User: The target is a class I SAM-dependent methyltransferase from a Gammaproteobacteria bacterium.

Target sequence: MSNDNFNSEMKDYYNERAPVYDRVYRYAERQTDLRILESIVTEKFSNKRVLEVAAGTGYWTQFISGRAHSVVATDATSTALDQLRRRQLKCPVQTEIIDAYELHNITQTFNAAFAGLWFSHIPIERRSEWFNSLHSRLDTGSKVILIDNSNAQCDRLPLSHTDDQGNTYQDRQTDSGNSYRVLKNFPTEYELTNELAPFGTKPTFLELENFWYFEYEAL

Starting minibinder: HESRRARRLRVARRLLKYIYALLREFGGDNPELADSLREVAKDIMQNAANDDDDDDDDDDEEQMEILENKLQSLLDEYERYKGAKKKGGSS

This is the structural model for those sequences.
């Protein structure tokens, strides 16, 4: 019940924000990290069949497509994917409107996966559920890369609330003045590595100033 | 004691921190140096994330040493840039 209401409010927030979502990639303090991470993402997915989760407007999709064999870019909302389809992409990209927790509904399988600025929005108690959903579509040994905000993001959007599960929240306001309480977690290397252990091997965590990078192989 | 993979990650984190200090100080004034530093940072992150088979450990250690030498070369270039800037300031 509460998870369904929370998911509905989060979809409303992201639908309303979709026209201006790329602003987060233009902040000056993020540019150094982004130049490095974009280059890594392009190279790491060379010749891979990539599943992109929560692709949004396709900011990362454009760099993945630089050397990937193909991409299936998913998001829960059609508004963001409409903008993604307008980008000039360098490999075949198929879009799918799919809930990130129900990726088993995709018919293809993949040998790589990516999610950018998604993992921080997963409730702690649903992280295993999400890994199960993702891994239902992955070949054993698939390369998975997650990128998300470091704690430096709180300089722009302070934390306002913590729930009984340890999830943290930010009070965000859209350009239209609507207010939302947005779940935003900042996992540590220890948390990521522990939660990954049933699903993958060879975890690598590297934190830059404004983003963290997490890579592993799917079991 | 410390695994080879753990050592690569520790060295990678140290070098990345150092690269970011250089980028913060000089990246805006010297675009070519900034591009080179970002390329080294990318290579360090890729080396740290390489699949670690026991048979390949010597290659990964050699690659990390190559990356340290690249960074030292960039530091040497920085010292020449800093020296040229001091001379241009004349007094």
């Amino acid at each position: 019940m509460s998870n369904d209401n929370f998911n509905s409010e989060m979809k409303d927030y992201y639908n309303e924000r979709a026209p201006v979502y790329d602003r987060v990639y233009r902040y000056a303090e993020r540019q150094t990290d982004l130049r490095i991470l974009e280059s890594i993402v392009t190279e790491k997915f060379s010749n891979k069949r990539v599943l992109e989760v929560a692709a949004g407007t396709g900011y990362w999709t454009q760099f993945i497509s630089g050397r990937a064999h193909s991409v299936v870019a998913t998001d829960a909302t059609s508004t963001a994917l409409d903008q993604l389809r307008r980008r000039q992409l360098k490999c075949p990209v198929q879009t799918e409107i799919i809930d990130a927790y129900e990726l088993h509904n995709i018919t293809q399988t993949f040998n790589a996966a990516f999610a950018g600025l998604w993992f921080s929005h997963i409730p702690i108690e649903r992280r295993s559920e999400w890994f199960n959903s993702l891994h239902s579509r992955l070949d054993t040994g698939s390369k998975v890369i997650l990128i998300d905000n470091s704690n430096a993001q709180c300089d722009r959007l302070p934390l306002s609330h913590t729930d009984d599960q340890g999830n943290t929240y930010q009070d965000r306001q859209t350009d239209s003045g609507n207010s939302y309480r947005v779940l935003k977690n900042f996992p540590t290397e220890y948390e990521l590595t522990n939660e990954l252990a049933p699903f993958g091997t060879k975890p690598t965590f590297l934190e830059l100033e404004n983003f963290w990078y997490f890579e592993y192989e799917a079991l | 004691h410390e695994s080879r993979r753990a050592r690569r990650l520790r060295v990678a984190r140290r070098l990345l921190k150092y690269i970011y200090a250089l980028l913060r100080e000089f990246g805006g004034d010297n675009p070519e140096l900034a591009d080179s530093l970002r390329e080294v940072a990318k290579d360090i992150m890729q080396n740290a994330a390489n699949d670690d088979d026991d048979d390949d450990d010597d290659d990964d250690e050699e690659q990390m040493e190559i990356l340290e030498n690249k960074l030292q070369s960039l530091l040497d270039e920085y010292e020449r840039y800093k020296g040229a800037k001091k001379k241009g300031g004349s007094s």

Model: All structures and outcomes here come from computed predictions, with no affinity measured.

User: The first trial changes binder Arg24 to Phe, Ala41 to His and Lys42 to Leu. What happens?

Model: Arg24, in helix 1, forms a salt bridge with target Glu209. In helix 2, Ala41 lies against target Ile36, and Lys42 against Ser39 and Ile40. The variant is far less likely to bind, by the model, and has no reliable placement. Losing the charge pair or crowding Ile36 could be responsible, but the substitutions cannot be judged separately.

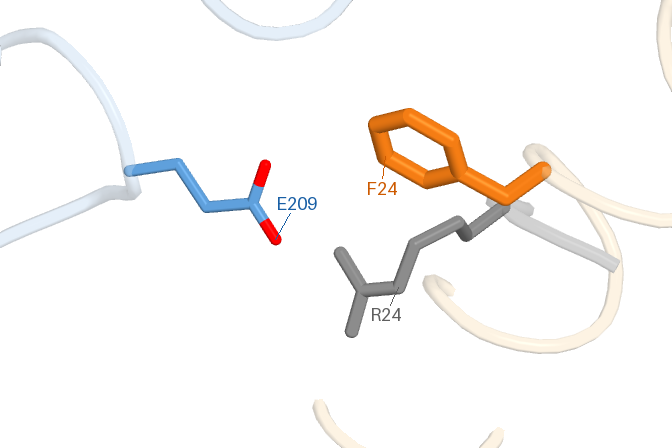
Arg24 to Phe near target Glu209, overlaid on the earlier pose, with the old side chain gray, the new one orange and the target blue. Throughout, dashed lines are the polar contacts of just the one model drawn; only those that persist from model to model count as bonds in the text.

User: What about Ala49 to Ser?

Model: Ala49, in helix 2, rests on Thr204 in a target strand. Predicted binding is improved, and this becomes the incumbent, the best design so far. Serine keeps that contact and hydrogen-bonds to target Lys44 and Glu215. Its hydroxyl probably satisfies these charged neighbors while adding little bulk.

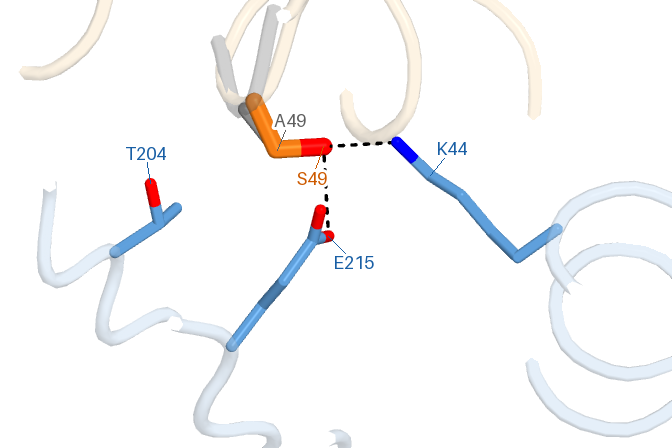
Ala49 to Ser, with target Lys44, Thr204 and Glu215.

User: With Ser49 in place, how do Arg13 to Ser, Leu23 to Gln and Gln46 to His fare?

Model: Arg13, in helix 1, pairs with target Glu189 and hydrogen-bonds to the backbone of Phe205. Leu23 grazes target Thr32, and Gln46 hydrogen-bonds to target Glu43. The result is a large predicted loss.

Ser13 only brushes target Leu206 and Glu207, and His46 only brushes Glu43 and Lys44. Gln23 settles against Thr32 and binder Ala48 against Leu206, while binder Arg38 leaves Ile36. The missing polar bonds plausibly outweigh the added packing, though no substitution is isolated.

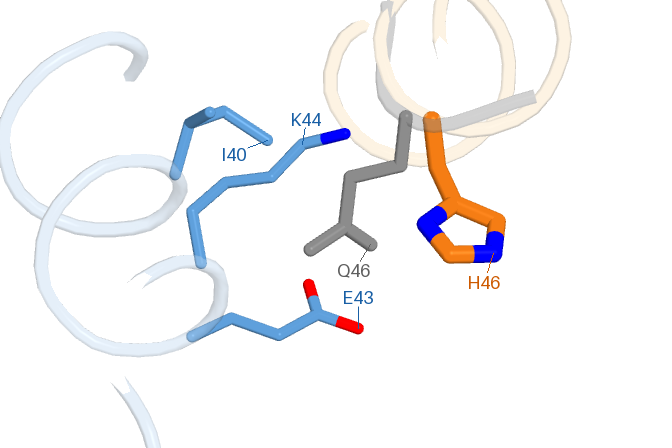
Gln46 to His, with target Ile40, Glu43 and Lys44.

User: And Arg5 to Thr, Lys42 to Tyr and Ser49 to Lys?

Model: Arg5, in helix 1, lies against target Lys202 and hydrogen-bonds to Thr204 and the backbone of Lys202 and Pro203. Lys42 contacts target Ser39, Ile40 and Glu43, forming a salt bridge with the glutamate. Ser49 has its bonds to Lys44 and Glu215. This variant is predicted to bind much worse, and its position on the target is uncertain. Threonine may lack arginine's reach, and Lys49 may be repelled by target Lys44, but any of the three could contribute.

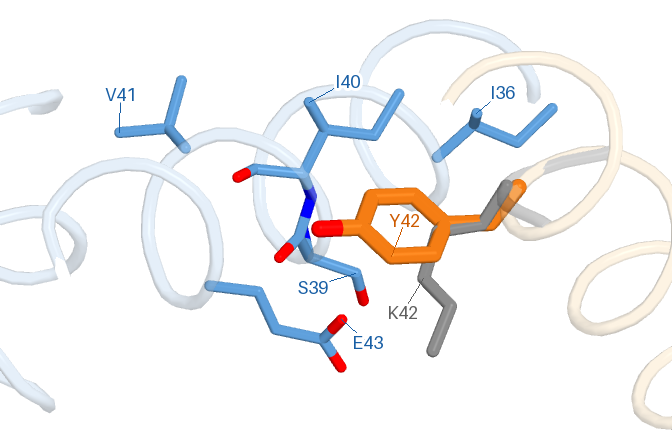
Lys42 to Tyr, overlaid on the earlier pose, with target Ile36, Ser39, Ile40, Val41 and Glu43.

User: What does Ala21 to Ser do?

Model: Ala21, in helix 1, has no persistent contact with the target. Predicted binding is essentially unchanged. Serine makes none either, so its hydroxyl apparently finds no partner there.

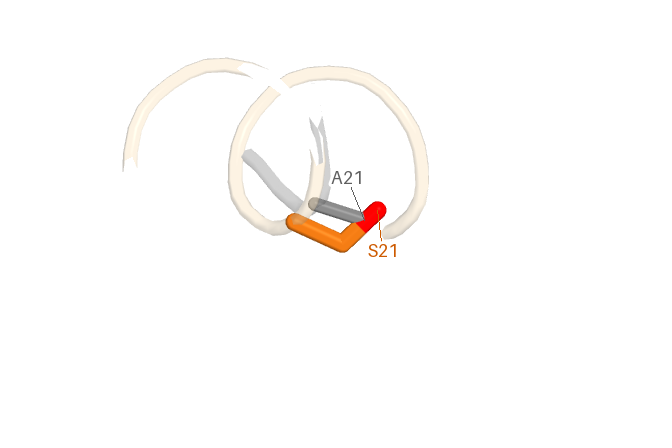
Ala21 to Ser, with no target residue close enough to show.

User: And Lys87 to Glu?

Model: Lys87, in helix 3, does not engage the target. The variant is about as likely to bind, by the model. Glutamate also stays clear, which probably explains why reversing the charge matters so little.

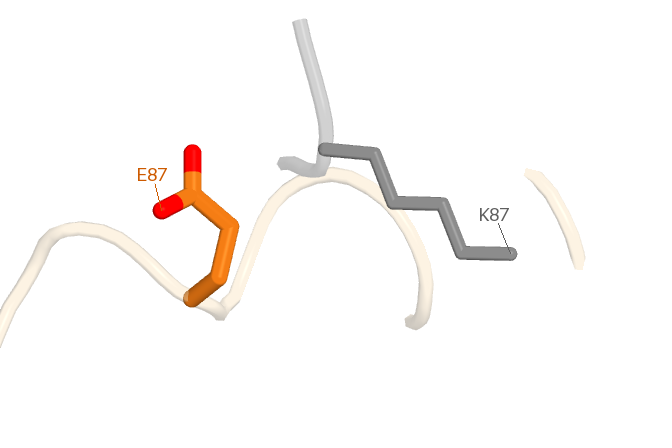
Lys87 to Glu, with the old binder overlaid on the new pose and no target residue nearby.

User: How about Met64 to Phe?

Model: Met64 is also in helix 3, off the interface. There is no clear predicted gain or loss. Phenylalanine makes no lasting contact. The binder's loop residue Asp51 no longer sits near the like charge of target Glu217, without evident benefit.

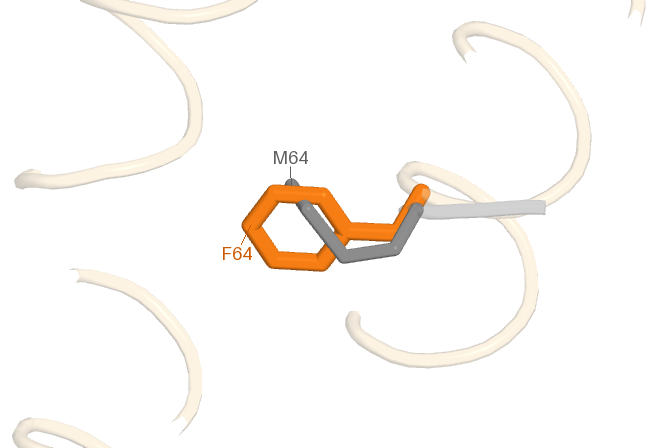
Met64 to Phe, with no target residue in range.

User: What comes of Tyr20 to Met, Lys42 to His and Gln46 to Met?

Model: Tyr20, in helix 1, lies against target Thr32, Asp33, Ile36, Leu208 and Glu209, and hydrogen-bonds to Asp33. Lys42 sits on Ser39, Ile40 and Glu43, and both it and Gln46 bond to Glu43. The variant is a better predicted binder and becomes the incumbent.

Met20 gives up Ile36 and the hydrogen bond but keeps the other contacts, while binder Leu23 and Arg24 now press against Thr32 and Glu209, respectively. His42 retains its packing and replaces the salt bridge with hydrogen bonds to Ser39 and Glu43. Met46 spreads across Ile40, Glu43 and Lys44. Flexible methionines may fit this surface more closely, covering Ile40 and the carbon stems of charged side chains, but the credit belongs to the set.

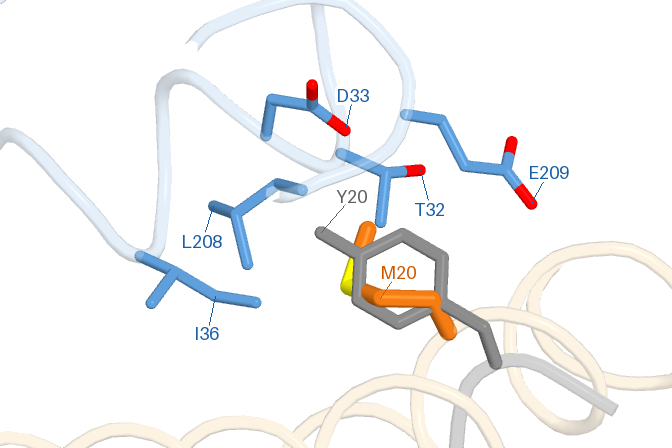
Tyr20 to Met, with target Thr32, Asp33, Ile36, Leu208 and Glu209.

User: From that incumbent, what about Ala6 to Glu, Asp57 to Ala and Ile66 to Ala?

Model: Neither Ala6 in helix 1 nor Asp57 and Ile66 in helix 3 touch the target consistently. Predicted binding stays about level. The replacements also remain out of contact, presumably leaving the interface as it was.

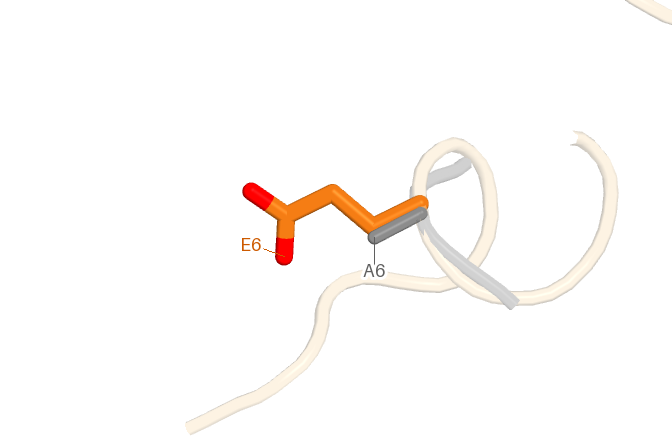
Ala6 to Glu, with no target residue close by.

User: And Ser49 to Arg?

Model: Ser49 rests on target Thr204 and bonds to Lys44 and Glu215. The variant is a poorer predicted binder. Arginine loses those interactions and brings its positive charge near target Lys44 and Lys143. Repulsion and bulk are likely causes, consistent with the earlier loss in the variant containing Lys49.

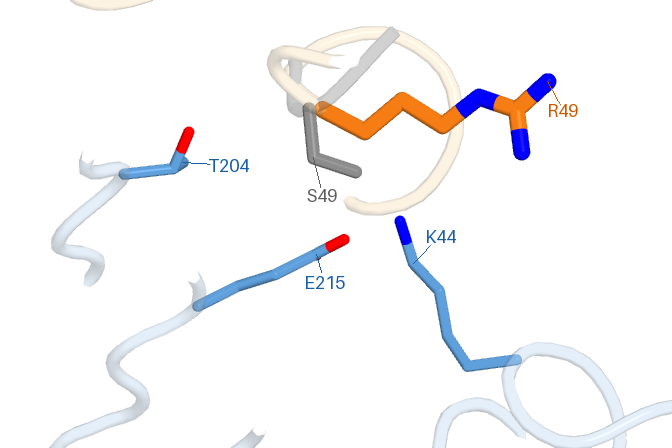
Ser49 to Arg, with target Lys44, Thr204 and Glu215.

User: What does Gly28 to Lys do?

Model: Gly28, in helix 1, makes no regular target contact. The variant is predicted to bind about as well. Lysine finds no partner on the target, so its length and charge seem merely tolerated.

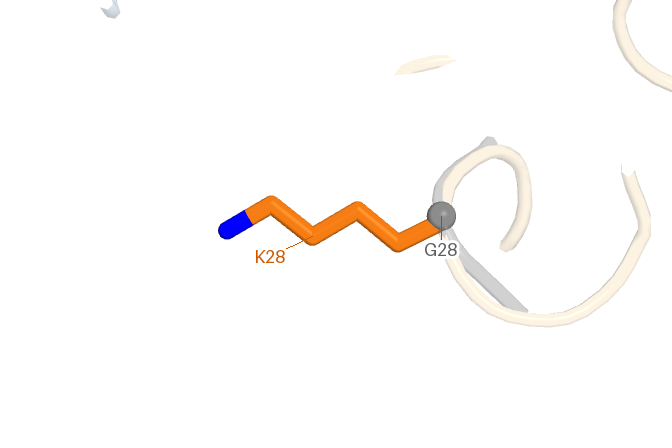
Gly28 to Lys, with no target residue near enough to draw.

User: How do Ala34 to Val, Asn50 to Ser and Ala84 to Val fare?

Model: These lie in helix 2, the following loop and helix 3, respectively, and none engages the target. Predicted binding is effectively unchanged. The new residues add no contacts. Binder Asp51 stops resting on target Lys202, which suggests that this packing is dispensable.

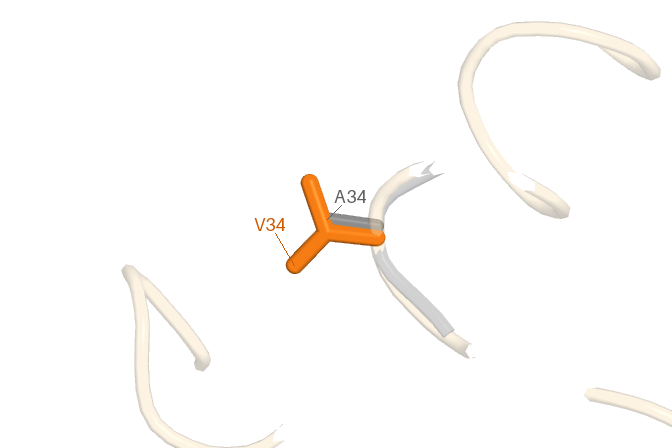
Ala34 to Val, with no target residue in range.

User: What about Arg13 to Val?

Model: Arg13 has its salt bridge to target Glu189 and its hydrogen bond to the Phe205 backbone. Predicted binding is reduced. Valine, short and uncharged, makes neither and only skims Leu206. Asp51 again leaves Lys202, but that was harmless in the previous trial, so arginine's lost bonds are the likelier cause.

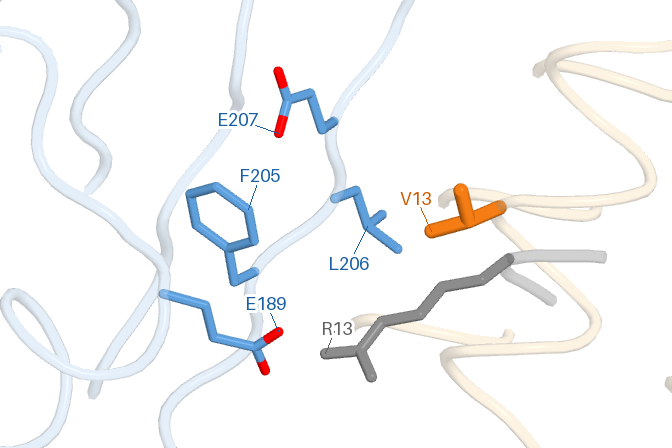
Arg13 to Val, with target Glu189, Phe205, Leu206 and Glu207.

User: And Arg13 to Lys?

Model: This starts from the same bonds to Glu189 and Phe205. By the model, the variant is about equally likely to bind, and the incumbent keeps arginine. Lysine preserves the salt bridge but drops the backbone bond, while binder Leu9 gains contact with target Thr204. Set beside valine and the variant containing Ser13, this suggests that reaching Glu189 with a positive charge matters most here.

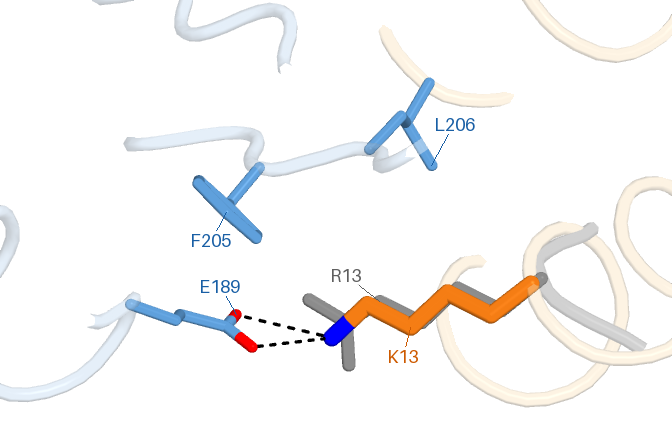
Arg13 to Lys, with target Glu189, Phe205 and Leu206.

User: What if Arg13 to Lys comes with Glu25 to Lys and His42 to Phe?

Model: Arg13 bonds as before, Glu25 in helix 1 is off the interface, and His42 lies on target Ser39, Ile40 and Glu43, hydrogen-bonding to Ser39 and Glu43. No appreciable predicted gain or loss follows, so the incumbent stays. Lys13 still pairs with Glu189, and Lys25 stays clear of the target. Phe42 covers the same residues as histidine without hydrogen bonds, suggesting that a ring's packing can suffice.

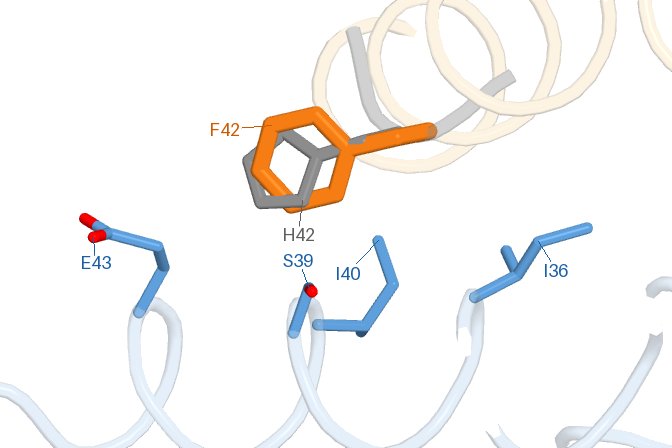
His42 to Phe, with target Ile36, Ser39, Ile40 and Glu43.

User: How about Arg5 to Tyr, Arg38 to Val and Ala48 to Gly?

Model: Arg5 bonds to target Thr204 and the backbone of Lys202 and Pro203. In helix 2, Arg38 lies along target Arg35 and Ile36, and Ala48 lightly touches Thr204 and Leu206. Predicted binding is sharply reduced, with no dependable arrangement of the complex. Tyrosine probably cannot reproduce arginine's bonds, valine has less reach, and glycine can weaken a helix. Both variants that replace Arg5 fare badly, but each carries other substitutions.

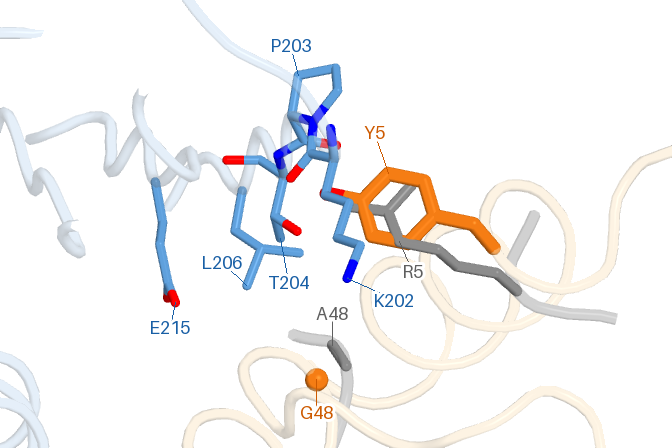
Arg5 to Tyr and Ala48 to Gly, overlaid on the earlier pose, with target Lys202, Pro203, Thr204, Leu206 and Glu215.

User: And Asp35 to Glu?

Model: Binder Asp35, in helix 2, has no stable target contact. Predicted binding holds about steady. Glutamate keeps the charge and, despite its extra length, gains no contact.

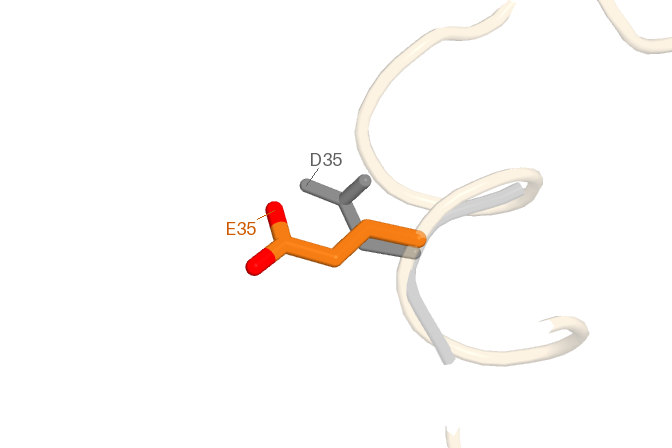
Asp35 to Glu, with no target residue close enough to show.

User: Which design is best overall?

Model: It is the one carrying Ala49 to Ser, Tyr20 to Met, Lys42 to His and Gln46 to Met. It is predicted to bind better than the start, and its interface is modelled with confidence.

Final sequence: HESRRARRLRVARRLLKYIMALLREFGGDNPELADSLREVAHDIMMNASNDDDDDDDDDDEEQMEILENKLQSLLDEYERYKGAKKKGGSS

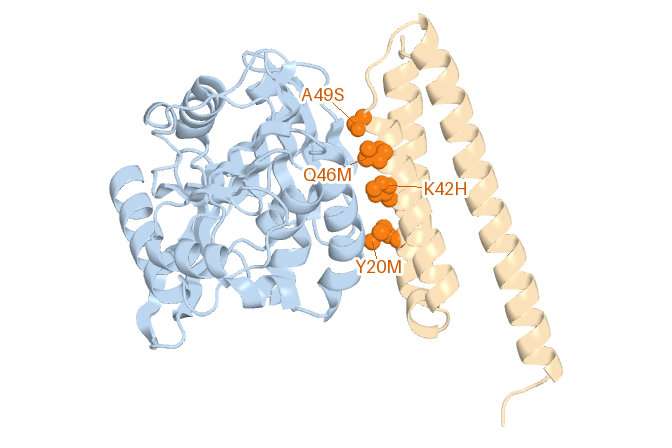
The final complex, with the target pale blue, the binder pale orange and side chains that differ from the start as orange spheres.

User: What does this target want from a binder?

Model: The predictions favor a nonpolar center bordered by polar bonds, supplied by binder helices 1 and 2. The clearest preferences are a long, positive side chain at position 13, Arg or Lys, to reach target Glu189, and a small hydrogen-bonding one, Ser, at position 49 beside target Lys44 and Glu215.

Methionines at 20 and 46 and histidine at 42 are favored as a set, and phenylalanine also appears acceptable at 42. In the center, binder Leu9, Leu16 and Met45 cover target Leu206, with Met45 also meeting Ile40 and Tyr213, though none of these is tested by substitution. Arg5 by the target backbone, Arg24 by Glu209, and Arg38 and Ala41 by Ile36 seem worth keeping, although they are only replaced in combinations.

The predictions argue against short, uncharged residues at 13 and long, positive ones at 49. The substitutions tried away from the interface, including those in helix 3, leave predicted binding about the same.